# Swapping residues in a minibinder against a Caldivirga sterol-binding domain protein

The target is a sterol-binding domain protein from Caldivirga.

Target sequence: MDLRYLSMSTSNDPYALIEAKVKEAEKLLSNVKGVKVFQFKGNDYEPFYVMVNNGSLTINKGIHSNPTLTIQVSGDVLAKLLNGQMDPVQAYLSGLIRLSGDLMEAMTLVSLITH

Starting binder: MSELRKVLREIIEKLKKILEEKEAEELLESLLRLFLEIAERYKGSEDEKLSRLGKEFEIQLKILVKKSPKISYEYYKGYARFMIEIFEKYLEEN

Modelled complex:
């Protein structure tokens, strides 16, 4: 078995999936003003956060000291959301996504994690 | 009741009425009109929370316009439902 395939398999973590979406998300969020911090946490991946700074998005490993919105979601659920295999509204209503912090920012979150 | 809370309740009621519409074009048109109304009415408000709400709706209006050629009726309907849930939870917590 080629070890390169094993390495590629591990790159499907939520951080890598979000990173792949960032460039498309920047096009959608080009008019976002100010700084927003979306903290992702789950039991099955290293926490990371997406920072939106006047339309520019960066992804950083770790826990931010003062996130705008914290999203608690498993890596499996997040991957399904990013791949269009799960409805974010149903996931939220089912308790698979838990949000805390500034709930008005969840409108932008939906744009980040869908399609 | 604060002015923000009053405005959010009005938005929720309008979103519920929008969800009663049967045609995809009517649903999209109603959402665009609502987003524009809230954005234009509040983005310049001296009330910091209302100004933020208006600016957020302006962002969402621009996103919706960019996505409209590619997104389905079920997406618009889901988005409206999501906004209702988030605003209702905000009102419960604040």
């Amino acid at each position: 078995m080629d070890l390169r395939y094993l390495s590629m398999s591990t790159s499907n973590d939520p951080y890598a999936l979000i990173e792949a979406k960032v460039k498309e998300a920047e096009k959608l969020l080009s008019n976002v003003k100010g700084v927003k911090v979306f903290q992702f946490k789950g039991n099955d991946y290293e926490p990371f956060y997406v920072m939106v700074n006047n339309g520019s998005l960066t992804i950083n490993k770790g826990i931010h000291s003062n996130p705008t919105l914290t999203i608690q979601v498993s890596g499996d659920v997040l991957a399904k959301l990013l791949n269009g295999q799960m409805d974010p509204v149903q996931a939220y209503l089912s308790g698979l996504i838990r949000l805390s912090g500034d709930l008005m920012e969840a409108m932008t979150l939906v744009s980040l994690i869908t399609h | 009741m604060s002015e923000l809370r009053k405005v959010l309740r009005e938005i929720i009621e309008k979103l519920k009425k929008i969800l009663e519409e049967k045609e995809a074009e009517e649903l999209l048109e109603s959402l665009l009109r609502l987003f524009l109304e809230i954005a234009e009415r509040y983005k310049g408000s001296e009330d910091e929370k209302l100004s933020r709400l208006g600016k957020e709706f302006e962002i969402q209006l621009k996103i919706l316009v960019k996505k409209s050629p590619k997104i389905s009726y079920e997406y618009y309907k889901g988005y409206a439902r999501f906004m209702i849930e988030i605003f209702e939870k905000y009102l419960e917590e604040n």

All structures and outcomes here are computed predictions, and none has been tested by experiment.

## Round 1: F82W+I86V

Both swaps sit on binder helix 4. Phe82 rests against the target's Val89, Tyr92, Ala106 and Val110, and Ile86 against its Tyr92, Leu103 and Ala106. The pair leaves predicted binding about as potent as in the parent, meaning the best design so far, so the starting sequence stays.

Trp82 adds target Pro88 and Leu99 and hydrogen-bonds to the Ala106 backbone, while Val86 lets go of Tyr92. Gain and loss may cancel.

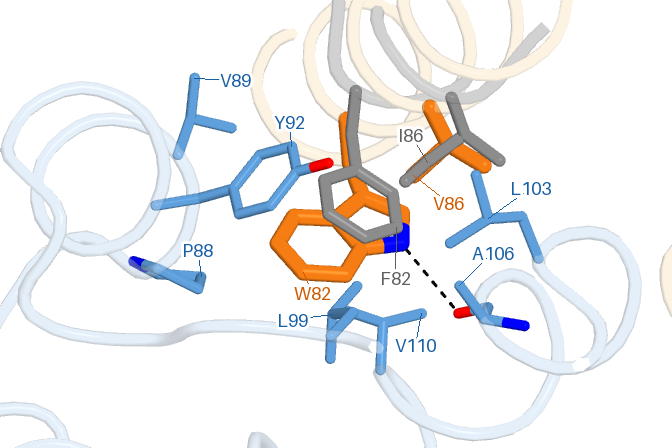
F82W+I86V, with old side chains gray, new ones orange and target residues, including Val89, Tyr92 and Ala106, blue. Dashes in these pictures mark polar contacts in a single prediction; a bond that most other predictions lack is treated as absent in the text.

## Round 2: R52E+E56K

On binder helix 3, Arg52 forms salt bridges with target Asp102 and Glu105 and leans on Met104. Binder Glu56 pairs with target Lys36 and hydrogen-bonds to Thr108, but lies near Glu105. Introduced together, the swaps give a greatly improved predicted affinity, and this design becomes the parent.

The binder shifts on the target. Glu52 now pairs with Lys36, though it too is near Glu105, and Lys56 bridges to Glu105 while lying along Met104 and Met107. Binder Tyr79 gains target Val89, while binder Ile59, Gln60 and Lys66 lose contacts. The reversed charges probably suit this surface better, but neither swap can be credited alone.

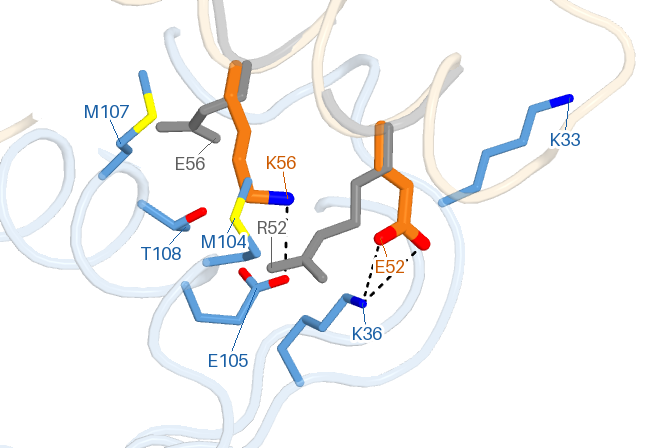
R52E+E56K near target Lys36, Met104 and Glu105, with the old binder laid onto the new pose.

## Round 3: K56S+F82Y

Here the swaps replace binder Lys56, the partner of target Glu105, and binder Phe82, on the hydrophobic patch around target Val89. The result is predicted to be a far looser binder than the parent.

Ser56 only grazes target Met107 and Thr108, whereas Tyr82 keeps the ring's contacts and adds a hydrogen bond to the target's Ala106 backbone. The missing salt bridge is the likelier cause, although burying a hydroxyl could also cost something.

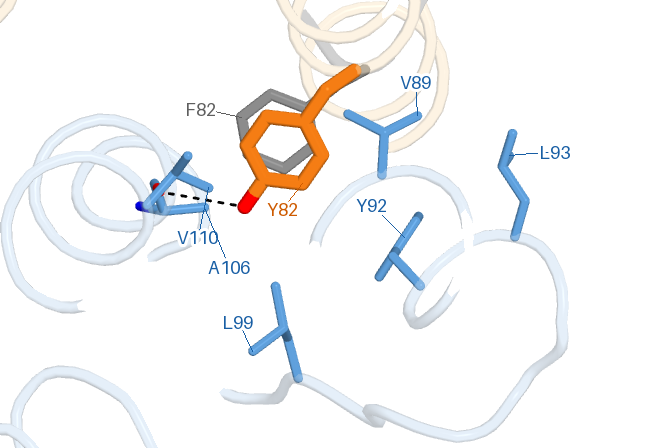
F82Y among target Val89, Tyr92, Ala106 and Val110.

## Round 4: K66G+I86V

Binder Lys66, on helix 3, has no lasting contact with the target, while binder Ile86 meets target Tyr92 and Ala106. These swaps render the binder less potent in the prediction.

Val86 keeps both partners and adds target Leu103, and Gly66 stays unengaged, so the contacts do not explain the drop. Glycine may destabilize the helix.

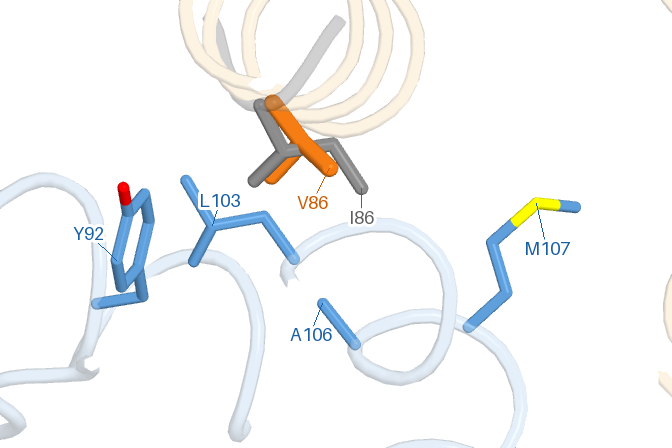
I86V beside target Tyr92, Leu103 and Ala106.

## Round 5: L53V+Y90Q

Target Met104 is brushed by binder Leu53 on helix 3 and met more fully by binder Tyr90 on helix 4. With both swaps introduced, the computed affinity is compromised.

Each new residue keeps its Met104 contact, and Gln90 also hydrogen-bonds to the backbone of target Leu103. Perhaps glutamine covers the methionine less well than a ring does, or the β-branched valine sits poorly in a helix.

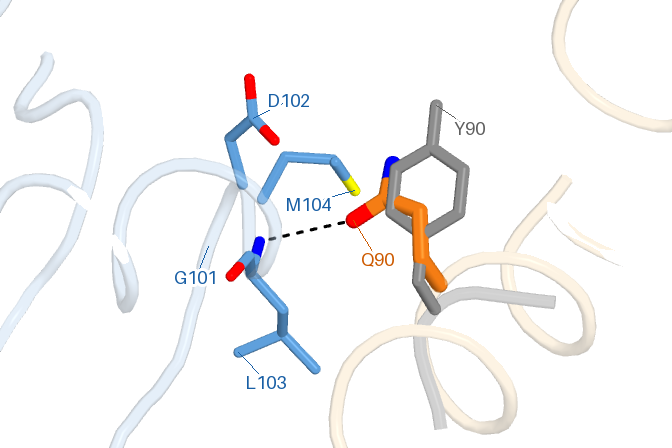
Y90Q next to target Leu103 and Met104.

## Round 6: K62R+I63P

On binder helix 3, Lys62 has no settled partner, and Ile63 lies against target Leu28 and Ser111. The swapped design is modelled as a looser binder than the parent.

Arg62 just reaches Leu28, and Pro63 holds neither of the isoleucine's contacts. Proline also lacks the amide hydrogen that a helix relies on, so distortion may add to the lost packing.

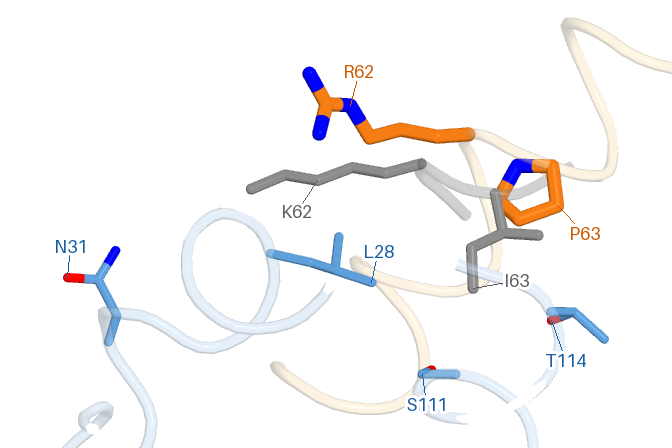
K62R+I63P with target Leu28, Asn31, Ser111 and Thr114.

## Round 7: L8I+Y75R

Leu8 reaches from binder helix 1 to target Met104, and Tyr75, on binder helix 4, rests on target Asp87. The swaps are predicted to make binding less potent.

Ile8 still meets Met104, but Arg75 makes no stable contact, even with an aspartate nearby. Binder Tyr79 and Phe82 also lose target Val89 and Ala106, respectively, which suggests that helix 4 is less well seated.

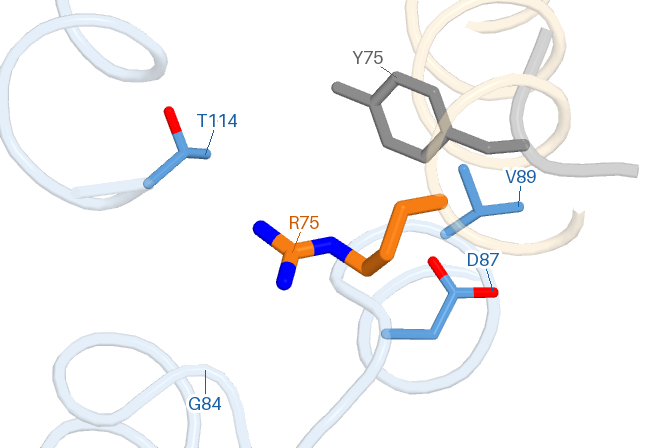
Y75R near target Asp87 and Val89.

## Round 8: K56D+I59M

Binder Lys56 bridges to target Glu105, and Ile59, a helical turn away, skims target Leu28, Leu29, Val32 and Ser111. Introducing this pair severely compromises the predicted affinity.

Met59 settles against target Leu29 and Thr108, but Asp56 puts a negative charge beside Glu105. Turning attraction into repulsion probably outweighs any extra packing.

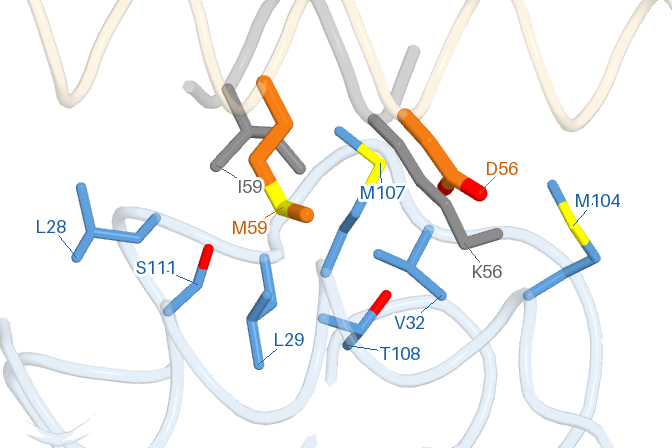
K56D+I59M facing target Leu29, Met104, Met107 and Thr108.

## Round 9: I63S+E74H

Under evaluation are binder Ile63, which contacts target Leu28 and Ser111, and Glu74 on helix 4, which grazes target Gln90. The resulting design is expected to bind about as tightly as the parent, which is kept.

Ser63 only brushes target Thr114, and His74 has no steady partner. The isoleucine's packing therefore looks dispensable, hinting that round 6 had more to do with proline's backbone than with lost contacts.

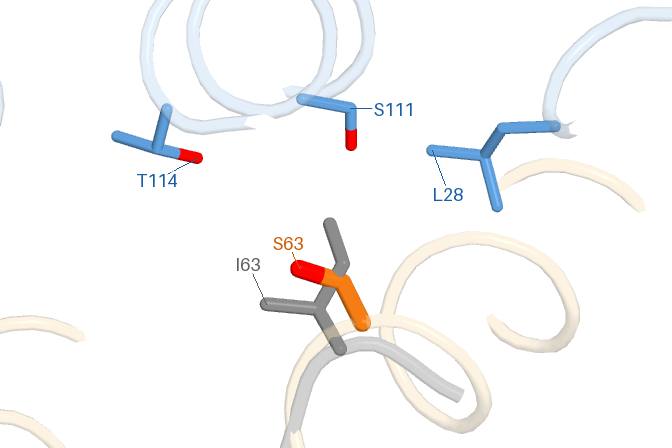
I63S with target Leu28, Ser111 and Thr114.

## Round 10: F82N+E93D

Binder Phe82 sits among target Val89, Tyr92, Ala106 and Val110, and Glu93, further along helix 4, lightly touches target Gly101 and Leu103. The swaps render the binder far less potent in the prediction.

This variant cannot be placed reliably on the target, so there are no new contacts to interpret. A small polar amide is plausibly a poor substitute for a ring on so hydrophobic a patch.

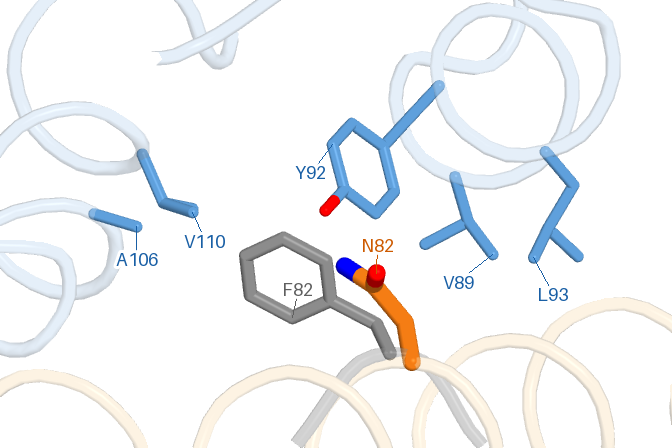
F82N with target Val89, Tyr92, Ala106 and Val110.

## Round 11: G78S+F82L

Gly78, on binder helix 4, skims target Val89, Gln90 and Leu93, one turn from where binder Phe82 covers the hydrophobic patch. With these swaps in place, the modelled affinity falls sharply.

Leu82 retains only target Tyr92, Ser78 grazes target Asp87 and Val89, and binder Tyr79 and Ile86 lose contacts too. Hydrophobicity alone seems insufficient at position 82, though the serine may share the blame.

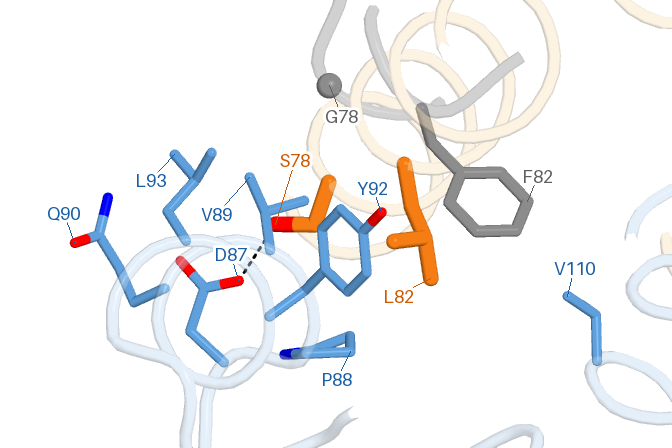
G78S+F82L around target Asp87, Val89, Tyr92 and Val110.

## Round 12: K56L+K89S

Binder Lys56 lies along target Met104 and Met107 as it pairs with Glu105, and Lys89, on binder helix 4, leans on target Leu103. This variant is predicted to bind much more loosely than the parent.

Ser89 hydrogen-bonds to target Tyr92. Leu56 keeps both methionines but cannot form a salt bridge, and the one from binder Glu52 to target Lys36 goes as well. Nonpolar packing apparently cannot stand in for the charge at position 56.

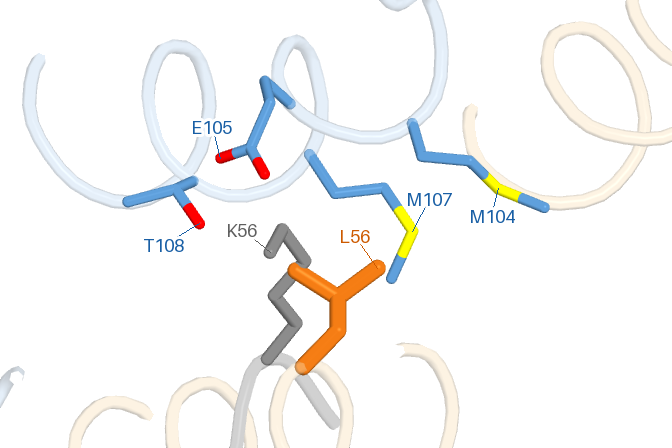
K56L beside target Met104, Glu105 and Met107.

## Round 13: E52K+Y90F

Binder Glu52 pairs with target Lys36, and binder Tyr90 covers target Met104. Swapping both is predicted to leave the binder far less potent.

Phe90 keeps the methionine contact, but Lys52 now confronts Lys36 with a like charge, and binder Gln60 loses its hydrogen bond to target Ser111. The charge reversal is the more plausible cause.

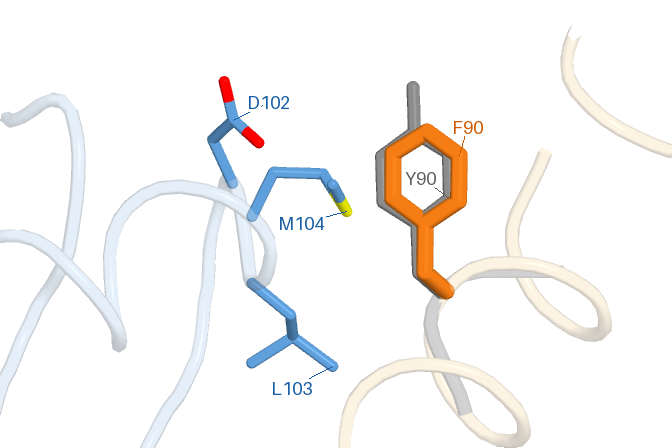
Y90F near target Asp102, Leu103 and Met104.

## Round 14: L53Q+K55L

These helix 3 residues make only glancing contacts, Leu53 with target Met104 and Lys55 with target Asn31 and Lys33. Introduced into the binder, the swaps lower the computed affinity.

Leu55 rests on target Asn31 and Val32, and Gln53 brushes Met104 and Met107. Binder Lys56 gains a hydrogen bond to the Met104 backbone but no longer lies snugly against target Glu105. Disturbing that lysine may account for the loss.

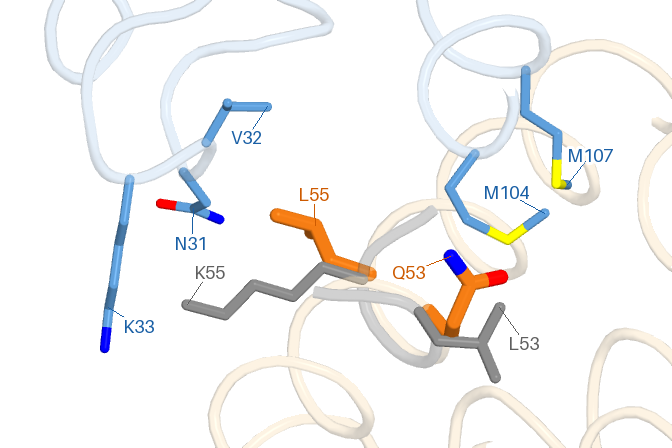
L53Q+K55L with target Asn31, Val32, Met104 and Met107.

## Round 15: M83L+E85I

On binder helix 4, Met83 only just reaches target Met107, and Glu85 lies against target Tyr92. The resulting design is predicted to be a tighter binder than the parent, and takes its place.

Leu83 sits firmly against Met107, Ile85 keeps Tyr92, and binder Ile59 now settles on target Leu29. A closer hydrophobic fit is a reasonable explanation, though the swaps are not tested separately.

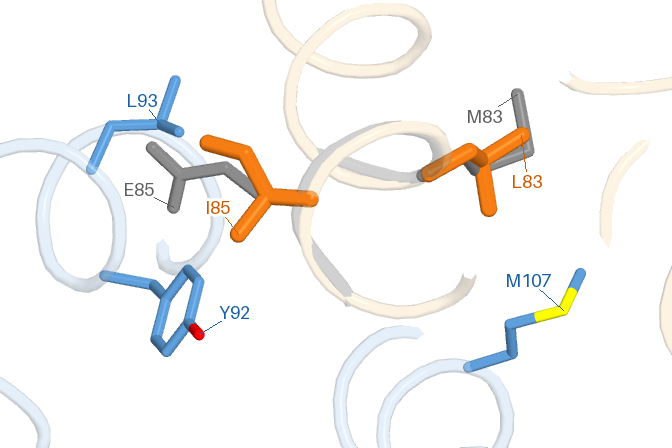
M83L+E85I against target Tyr92, Leu93 and Met107.

## Round 16: K55F+A80G

Binder Lys55 skims target Asn31 and Lys33, while Ala80, on binder helix 4, has no persistent target contact. The swaps make predicted binding neither more nor less potent, and the parent stands.

Phe55 leans on Asn31, and Gly80 remains out of contact. A ring on this polar loop probably buries little of value.

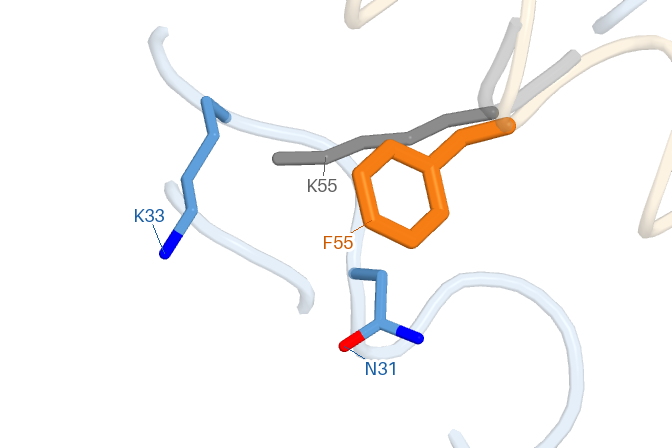
K55F beside target Asn31 and Lys33.

## Round 17: I85D+E93Q

Binder Ile85 contacts target Tyr92, and binder Glu93 grazes target Gly101 and Leu103. With the pair introduced, the predicted affinity is conserved, and the parent is retained.

Asp85 stays against Tyr92 and hydrogen-bonds to it, Gln93 keeps the same light contacts, and binder Gln60 engages target Met107. Position 85 thus seems not to need a hydrophobic residue, which points tentatively to Leu83 in round 15.

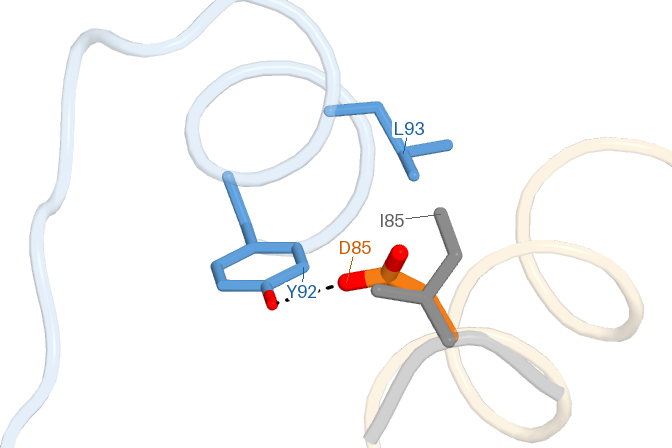
I85D next to target Tyr92 and Leu93.

## The design with R52E+E56K+M83L+E85I

The best design overall carries the swaps from rounds 2 and 15. Its interface is confidently modelled, and it is predicted to bind far better than the starting binder.

Final binder: MSELRKVLREIIEKLKKILEEKEAEELLESLLRLFLEIAERYKGSEDEKLSELGKKFEIQLKILVKKSPKISYEYYKGYARFLIIIFEKYLEEN

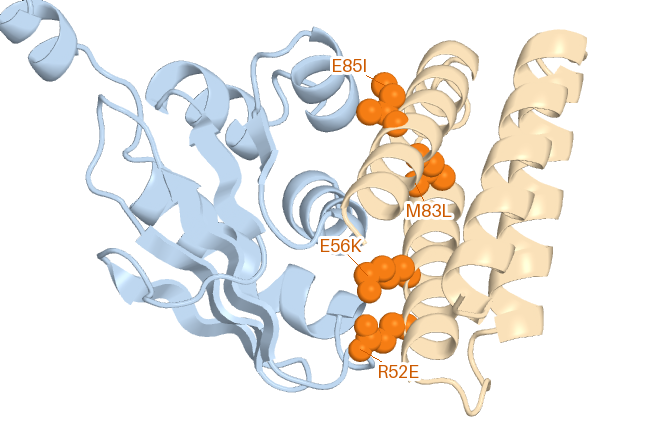
The whole final complex, with the target pale blue, the binder pale orange and side chains that differ from the start as orange spheres.

## What this target wants from a binder

The predictions favor matched charges on binder helix 3: glutamate at 52 for target Lys36, and lysine at 56 for target Glu105. Every variant that replaces either is predicted to bind far more weakly, although each also carries a second swap.

On helix 4, they favor a large aromatic residue at 82, against target Val89, Tyr92, Ala106 and Val110. Phenylalanine serves, and tryptophan appears tolerated in the starting design, whereas the leucine and asparagine variants fare badly. The tyrosine variant does too, but it also lacks Lys56.

The target's two methionines are best met by nonpolar side chains, with binder Phe57, Leu83 and Phe87 on Met107, and binder Leu8, Phe87 and Tyr90 on Met104. Binder Tyr75, Tyr79 and Ile86 extend the contact along helix 4. Positions 55, 63 and 85 look more permissive, accepting phenylalanine, serine and aspartate, respectively, in the pairs tried.

The predictions argue against putting a like charge in place of either salt bridge, shrinking the ring at 82, or placing proline in helix 3. An extra hydrogen bond or peripheral contact does not appear to make up for losing the charge pairing or the aromatic anchor.